Residue replacements in a nanobody against a RelE-family toxin

The target is a RelE-family toxin from Desulfuromonadia: MFELIVRPEAESELADAFDWYEDRVSGLGSDFLLNVDAAFHSILRNPRQFPVVHNNLRRTLIRRFPYQIFFLLEETRVVVLAVFHAKRNPRRWMKRGG

The starting nanobody, numbered sequentially along its chain, is: QVQLQESGGGLVQAGGSLRLSCAVSGIDFSEAIMYWYRQAPGKQRELVAIILRLGATIYADSAKGRFTISRDNTKNTVYLQMDNLKPEDTAVYYCNALIEGERYWGQGTQVTVSS

Backbone model:
């Protein structure tokens, strides 16, 4: 079982998305987080199902919400680097992957 | 029946620390997303921190770097470690569980930070 690590930048992005959705509709931020949690579970169960998109960085989508999760697969850990809206410029998160 | 019981609040001097606990019964704790909220007099309830089922954490800006949420699924308990407390942290702190589409609230614990 891989350990899940969420980097501070991705943590902030989750917080911002939660606040944005919750401000629009009470409970929508929590629905977003339920789908994030489901995506994290899917990653830990089989991280290699998600192809490398850049420099060992892998990507998956969050169901029902236009957000993507970018992560690295390490020997014993999955490291979540970014949680970005699908339309954001990918250059911002590519620098984090190194 | 579902019960959430907060504890660990109290009076502390600015710069001090407190550890809040919320013991949960009547639900499958390992399947719950756990939240800490706080409400100061005359203010709206505000998010402090969230911990997901797999342990990922989310913090409000006011809590970053000072507060740490954690969970122990063997004790059905969520914690909030609060360090470097400030008078503006004075509030009633509530834990909240989201499971199977339902929300459950505790009764709250008072935290008072003196200058």
């Amino acid at each position: 079982m891989f350990e899940l690590i969420v980097r501070p930048e991705a943590e902030s992005e989750l917080a911002d998305a939660f606040d944005w959705y919750e401000d629009r509709v009470s409970g929508l931020g929590s629905d977003f987080l339920l789908n994030v949690d489901a995506a994290f579970h899917s990653i830990l169960r089989n991280p290699r199902q998600f192809p490398v998109v850049h420099n060992n960085l892998r990507r998956t989508l969050i169901r029902r919400f236009p957000y993507q999760i970018f992560f690295l697969l390490e020997e014993t850990r999955v490291v979540v680097l970014a949680v970005f809206h699908a339309k954001r410029n990918p250059r911002r998160w590519m620098k984090r992957g190194g | 029946q579902v019960q959430l019981q907060e504890s660990g609040g109290g009076l502390v001097q600015a710069g001090g620390s407190l550890r809040l606990s919320c013991a949960v019964s009547g639900i499958d704790f390992s399947e719950a997303i756990m939240y800490w909220y706080r409400q100061a007099p005359g203010k709206q309830r505000e998010l402090v921190a969230i911990i997901l089922r797999l342990g990922a954490t989310i913090y409000a800006d006011s809590a970053k770097g000072r507060f740490t949420i954690s969970r122990d699924n063997t004790k059905n308990t969520v914690y909030l470690q609060m360090d470097n407390l400030k008078p503006e942290d004075t509030a009633v702190y509530y834990c909240n569980a989201l499971i199977e589409g339902e929300r459950y609230w505790g009764q709250g614990t008072q935290v008072t930070v003196s200058s």

All structures and effects on binding described here come from computation rather than experiment.

1. The binder's Tyr35, in CDR1, changes to His, giving a poorer predicted binder than the starting design, our initial reference. Tyrosine lies against the target's Phe18 and hydrogen-bonds to its Ser30, while histidine only brushes Ser30. The shorter ring seems unable to serve both partners, and the reference stands.

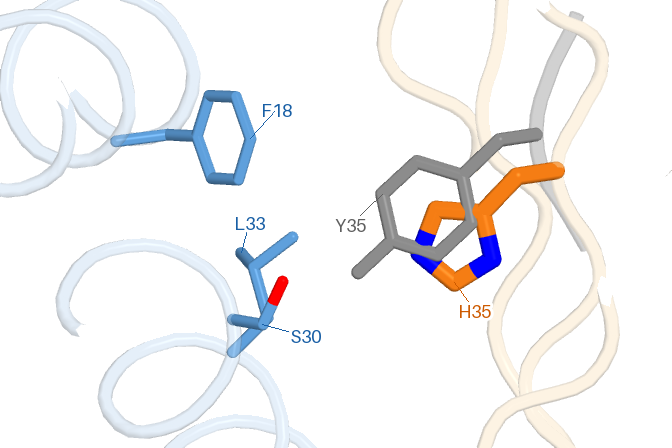
Tyr35 to His near target Phe18, Ser30 and Leu33, with the old side chain gray, the new one orange and target residues blue. Throughout, dashed lines are the polar contacts of just the one model drawn; a bond that most other predictions lack is treated as absent in the text.

2. Replacing the binder's Arg103 with His, in CDR3, is predicted to improve binding. Arginine hydrogen-bonds to the target's Ser30, whereas histidine makes only a glancing contact, so the contacts do not explain the gain. This mutant becomes the reference.

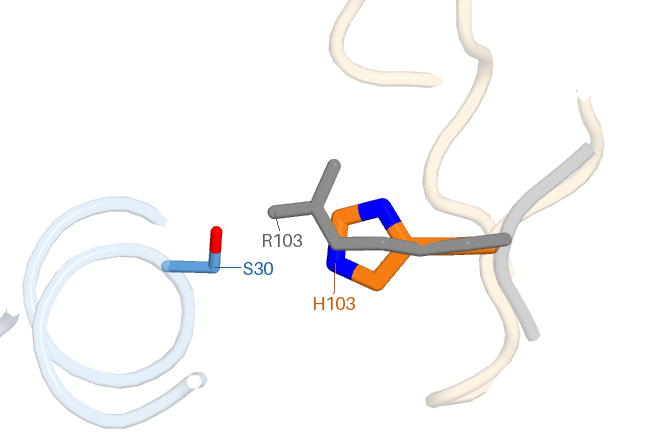
Arg103 to His beside target Ser30.

3. With Ile50 to Phe in CDR2, the binder is predicted to bind much worse. Both side chains meet the target's Phe18 and Leu33, but the neighbors change. Binder Leu52 and Ile58 lose Leu33, and Tyr35 gains it while giving up its hydrogen bond to target Ser30. The ring probably crowds a well-fitted hydrophobic cluster, so Ile50 stays.

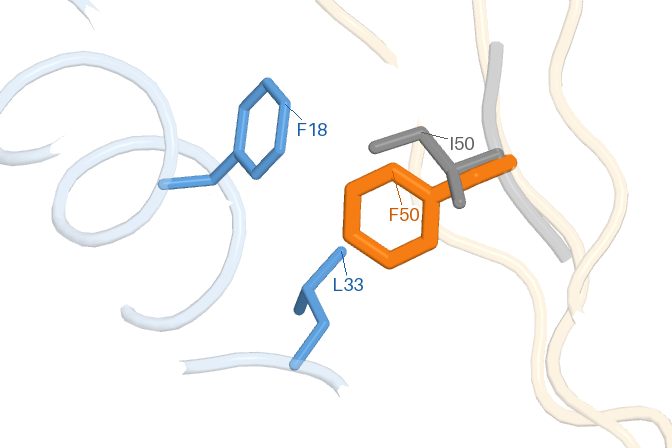
Ile50 to Phe with target Phe18 and Leu33.

4. Ala56 to Val, in the binder's CDR2, yields a better predicted binder. Alanine contacts the target's Phe40; valine keeps that contact and also reaches Val6 on a target strand. The backbone of binder Tyr59 gains a hydrogen bond to target Glu11. The added methyl groups likely fill spare hydrophobic space, and Val56 joins His103 in the reference.

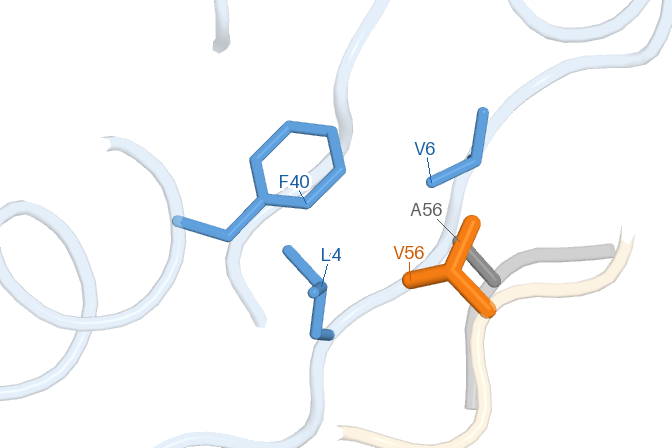
Ala56 to Val with target Leu4, Val6 and Phe40.

5. Changing the binder's Leu54 to Phe, also in CDR2, is predicted to impair binding. Leucine nestles against the target's Phe40, His41 and Leu44. Phenylalanine rests on Asp37 and His41 instead, and the bond from binder Tyr59 to target Glu11 disappears. A broad, flat ring apparently fits this site less well than a branched chain, and Leu54 is kept.

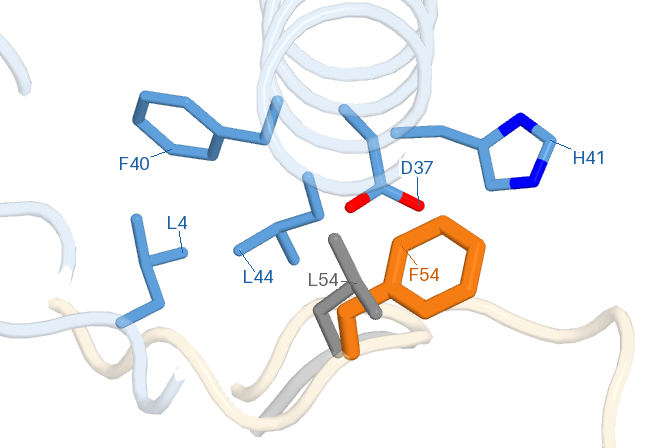
Leu54 to Phe among target Leu4, Asp37, Phe40, His41 and Leu44.

6. The CDR2 replacement Leu52 to Tyr makes the nanobody a far poorer predicted binder. Leucine sits against the target's Leu33, Asp37 and Phe40. The mutant cannot be placed reliably on the target, so its contacts are unknown. A large ring with a polar tip may be hard to accommodate here; the reference is unchanged.

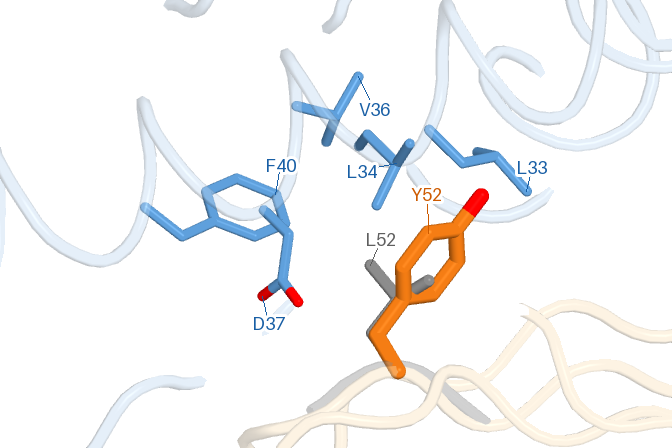
Leu52 to Tyr, laid onto the reference pose, with target Leu33, Asp37 and Phe40.

7. When the binder's Leu54 changes to Gly, it is predicted to bind much worse. Glycine makes no lasting contact in place of leucine's with target Phe40, His41 and Leu44. The whole pose shifts: binder Ile33 and Leu52 leave target Leu33, and Tyr35 leaves Phe18. This suggests that Leu54, which is retained, helps anchor the nanobody.

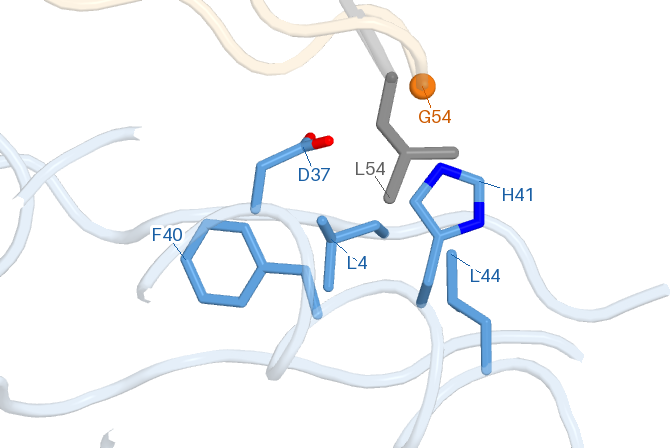
Leu54 to Gly near target Phe40, His41 and Leu44.

8. Leu54 to Ala in the binder is predicted to impair binding. Alanine forms a backbone hydrogen bond to target Asp37 but loses leucine's contacts with Phe40, His41 and Leu44. Binder His103 also loses the hydrogen bond it makes to target Ser30 in the current reference. A methyl group seems too short for this hydrophobic patch, and the mutant is set aside.

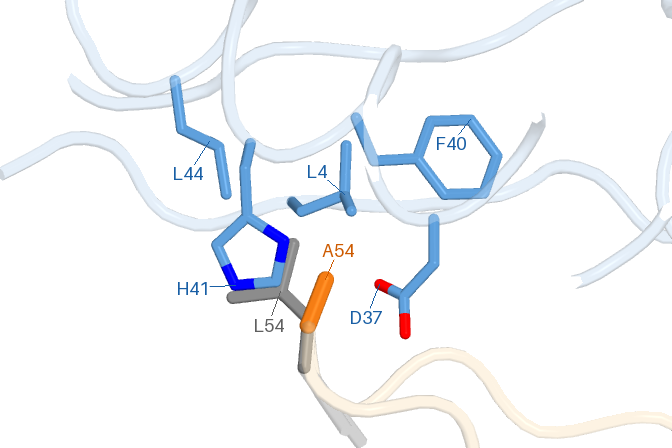
Leu54 to Ala near target Asp37, Phe40, His41 and Leu44.

9. In the binder's CDR3, His103 to Gly gives a poorer predicted binder. The hydrogen bond to target Ser30 goes, and glycine finds no stable partner. Lost contact or a more flexible loop could be responsible. His103 remains.

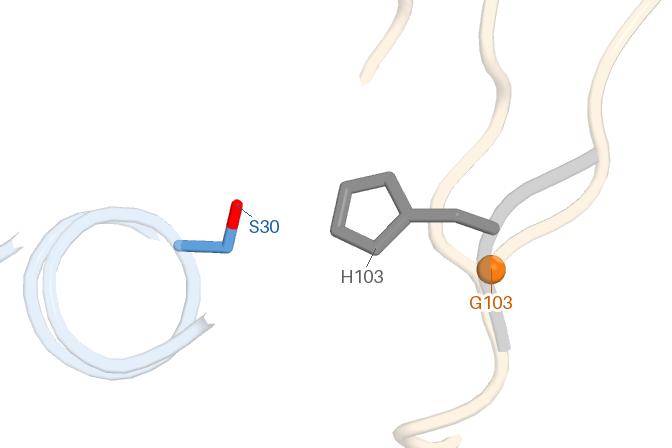
His103 to Gly beside target Ser30.

10. Replacing the binder's Arg53 with Ile, in CDR2, leaves predicted binding essentially unchanged. Isoleucine preserves the backbone hydrogen bond and close contact with target Asp37 but cannot form arginine's salt bridge to it. Binder Leu52 also loses target Phe40. The salt bridge evidently offers little net benefit, perhaps because water competes for both charges. The reference stays as it is.

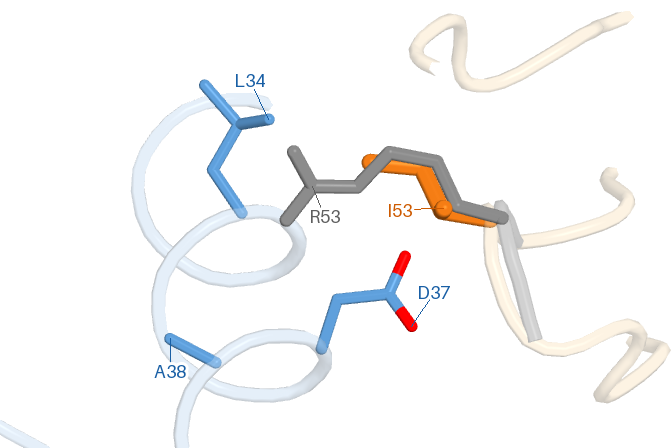
Arg53 to Ile with target Leu34, Asp37 and Ala38.

11. The binder's Ile58 to His, in CDR2, is predicted to impair binding severely. Isoleucine contacts the target's Leu14, Ala15 and Leu33. Histidine keeps Ala15, meets Phe18 and hydrogen-bonds to Asp19, but leaves both leucines. Other contacts rearrange too, with binder Tyr35 losing target Phe18. A new polar bond probably cannot repay the disturbed hydrophobic packing, so Ile58 is kept.

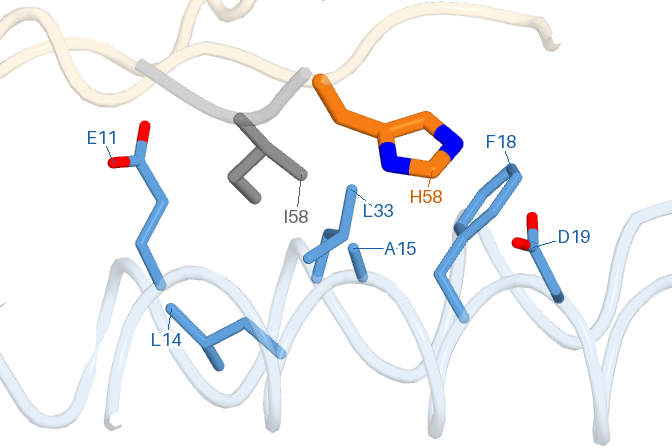
Ile58 to His with target Leu14, Ala15, Phe18, Asp19 and Leu33.

12. With Tyr59 to Trp in CDR2, the nanobody is predicted to bind worse. Tyrosine's backbone hydrogen-bonds to target Glu11, whereas tryptophan only grazes Glu11 and Ala15. A side chain can influence a backbone bond, and the larger ring may displace this stretch of chain. The replacement is dropped.

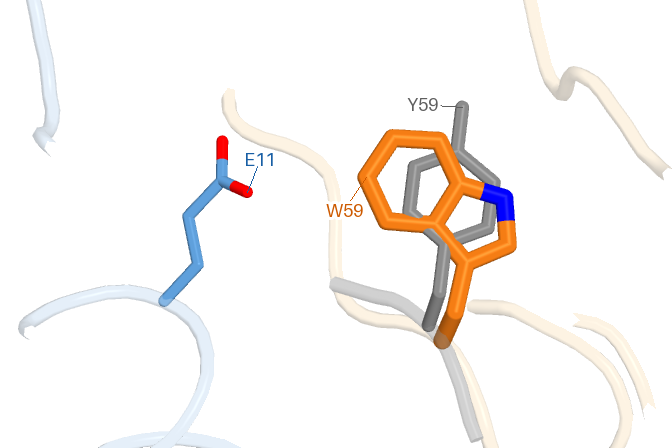
Tyr59 to Trp beside target Glu11.

13. Changing the binder's His103 to Gln produces a poorer predicted binder. Both residues hydrogen-bond to target Ser30, so the contacts leave the difference unexplained. Arginine also makes this bond and fares worse than histidine, which implies that the bond alone does not decide the preference. His103 stays.

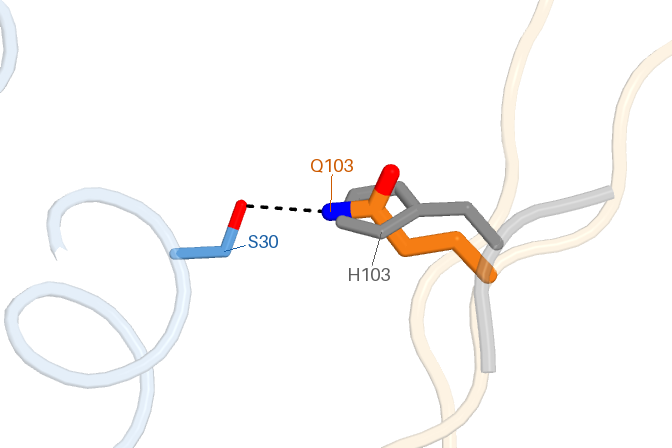
His103 to Gln beside target Ser30.

14. The binder carrying Leu54 to Arg is predicted to bind far worse. Arginine reaches the target's His41 and Leu44 and hydrogen-bonds to His41, but it misses Phe40. The backbone bonds from binder Arg53 to target Asp37 and from Tyr59 to Glu11 also break. A long, charged side chain likely suits this largely nonpolar site poorly, and leucine is retained.

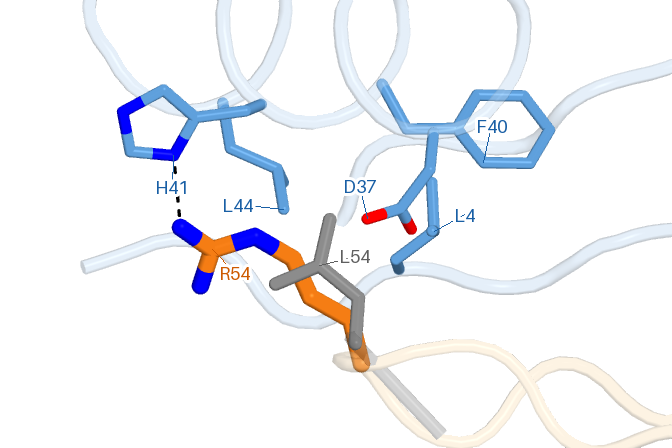
Leu54 to Arg with target Asp37, Phe40, His41 and Leu44.

15. Arg53 to Ser in the binder is predicted to improve binding. Serine keeps the backbone bond to target Asp37 and trades the salt bridge for hydrogen bonds to Asp37 and His41. Binder Ile33 gains contact with Asp37, although Tyr59 and Lys64 lose their bonds to target Glu11 and Ser12. A compact hydroxyl seems to fit well against this helix. Ser53 enters the reference alongside Val56 and His103.

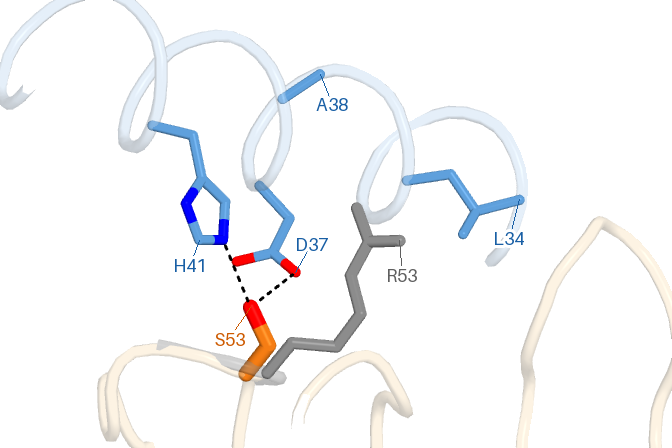
Ser53 in place of Arg53, with target Asp37 and His41.

16. Replacing the binder's Leu52 with Asn gives a poorer predicted binder. In the current reference, leucine lies against target Asp37 and Phe40. Asparagine hydrogen-bonds to Asp37 but loses Phe40, and binder Ser53 loses its backbone bond to Asp37. The side chains are similar in size, so polarity is the likely problem. Leu52 remains.

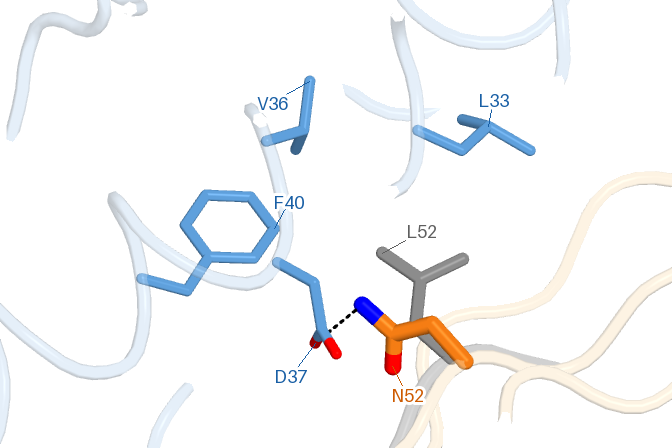
Leu52 to Asn with target Asp37 and Phe40.

17. With Leu52 to Phe, the binder is predicted to bind worse. The ring keeps target Asp37 and Phe40 and adds Leu33 and Val36. However, binder Ser53 loses its backbone bond to Asp37, and Ile58 loses Leu33. The extra bulk appears to win contacts at its neighbors' expense, so the mutant is not carried forward.

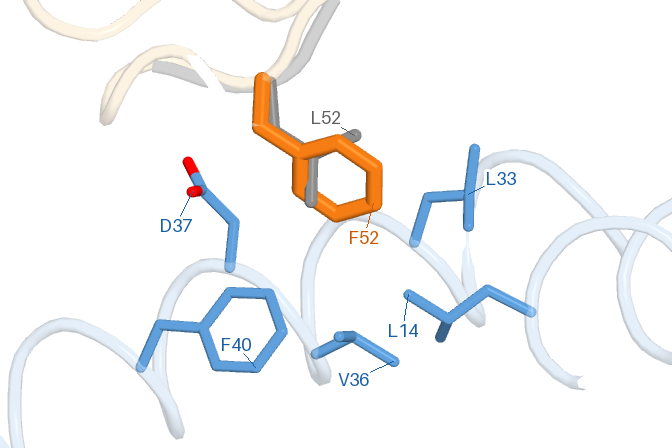
Leu52 to Phe with target Leu33, Val36, Asp37 and Phe40.

18. Gly101 to Asn, in the binder's CDR3, makes no appreciable difference to predicted binding. Glycine skims the target's Leu34, and asparagine skims both Asp31 and Leu34. This position probably lies too near the rim of the interface to contribute much. The reference keeps glycine.

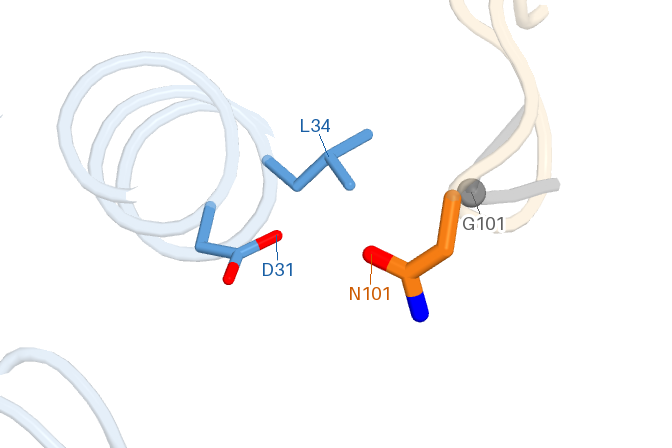
Gly101 to Asn near target Asp31 and Leu34.

19. Changing the binder's Ser53 to Asn is predicted to impair binding. Asparagine still hydrogen-bonds to target Asp37 and His41 and also rests against His41. Yet the backbone bond to Asp37 is lost, as is binder Ile33's contact with that residue. Arg, Ile and Ser all keep this backbone bond, so the amide may shift the loop. Ser53 stays.

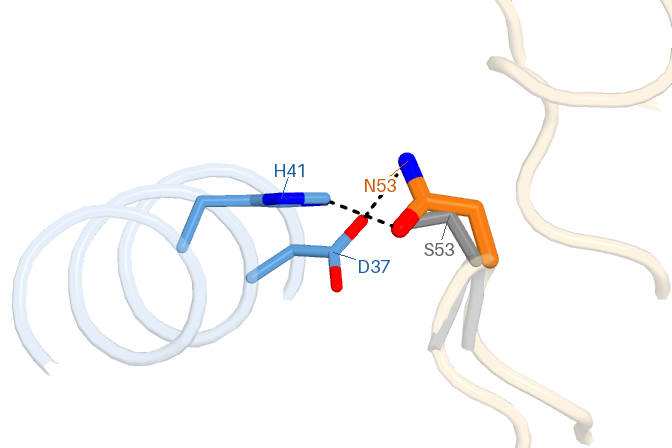
Ser53 to Asn with target Asp37 and His41.

The best design overall is mutant 15, which carries Arg53 to Ser, Ala56 to Val and Arg103 to His. It is a far better predicted binder than the starting nanobody, and its interface is modelled with confidence.

Its sequence is: QVQLQESGGGLVQAGGSLRLSCAVSGIDFSEAIMYWYRQAPGKQRELVAIILSLGVTIYADSAKGRFTISRDNTKNTVYLQMDNLKPEDTAVYYCNALIEGEHYWGQGTQVTVSS

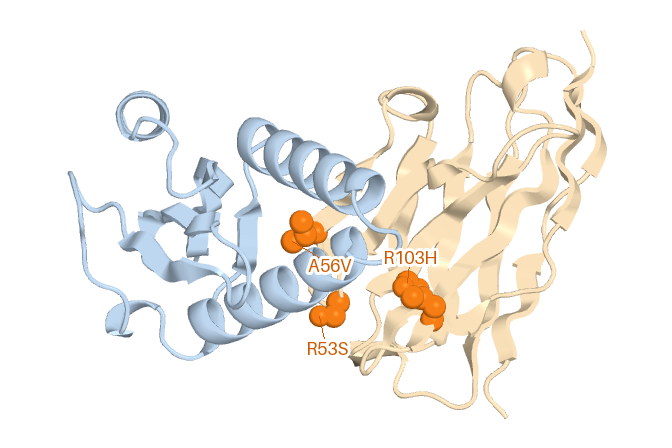
The final complex, with the target pale blue, the binder pale orange and the side chains that differ from the start as orange spheres.

For this target, the predictions favor aliphatic side chains of moderate size, mainly in CDR2, against a hydrophobic and largely helical surface. Binder Ile50 covers target Phe18 and Leu33, Ile58 covers Leu14, Ala15 and Leu33, and Leu52 meets Asp37 and Phe40. Leu54 fits among target Leu4, Phe40, His41 and Leu44, while Val56 spans Val6 and Phe40. Binder Tyr35 supplies a ring for target Phe18 and a hydrogen bond for Ser30. The binder's Ile33, Leu47 and Leu98 complete the surface, though their preferences are untested.

Among the polar choices, the predictions favor a small serine at binder position 53, bonding to target Asp37 and His41 with its backbone bond intact. They also favor histidine at 103, for reasons the contacts do not reveal. They weigh against aromatic rings at 50, 52 and 54, polar or charged groups at 52, 54 and 58, and a very small residue at 54, as well as His at 35 and Trp at 59. In these models, an added hydrogen bond does not make up for lost hydrophobic fit.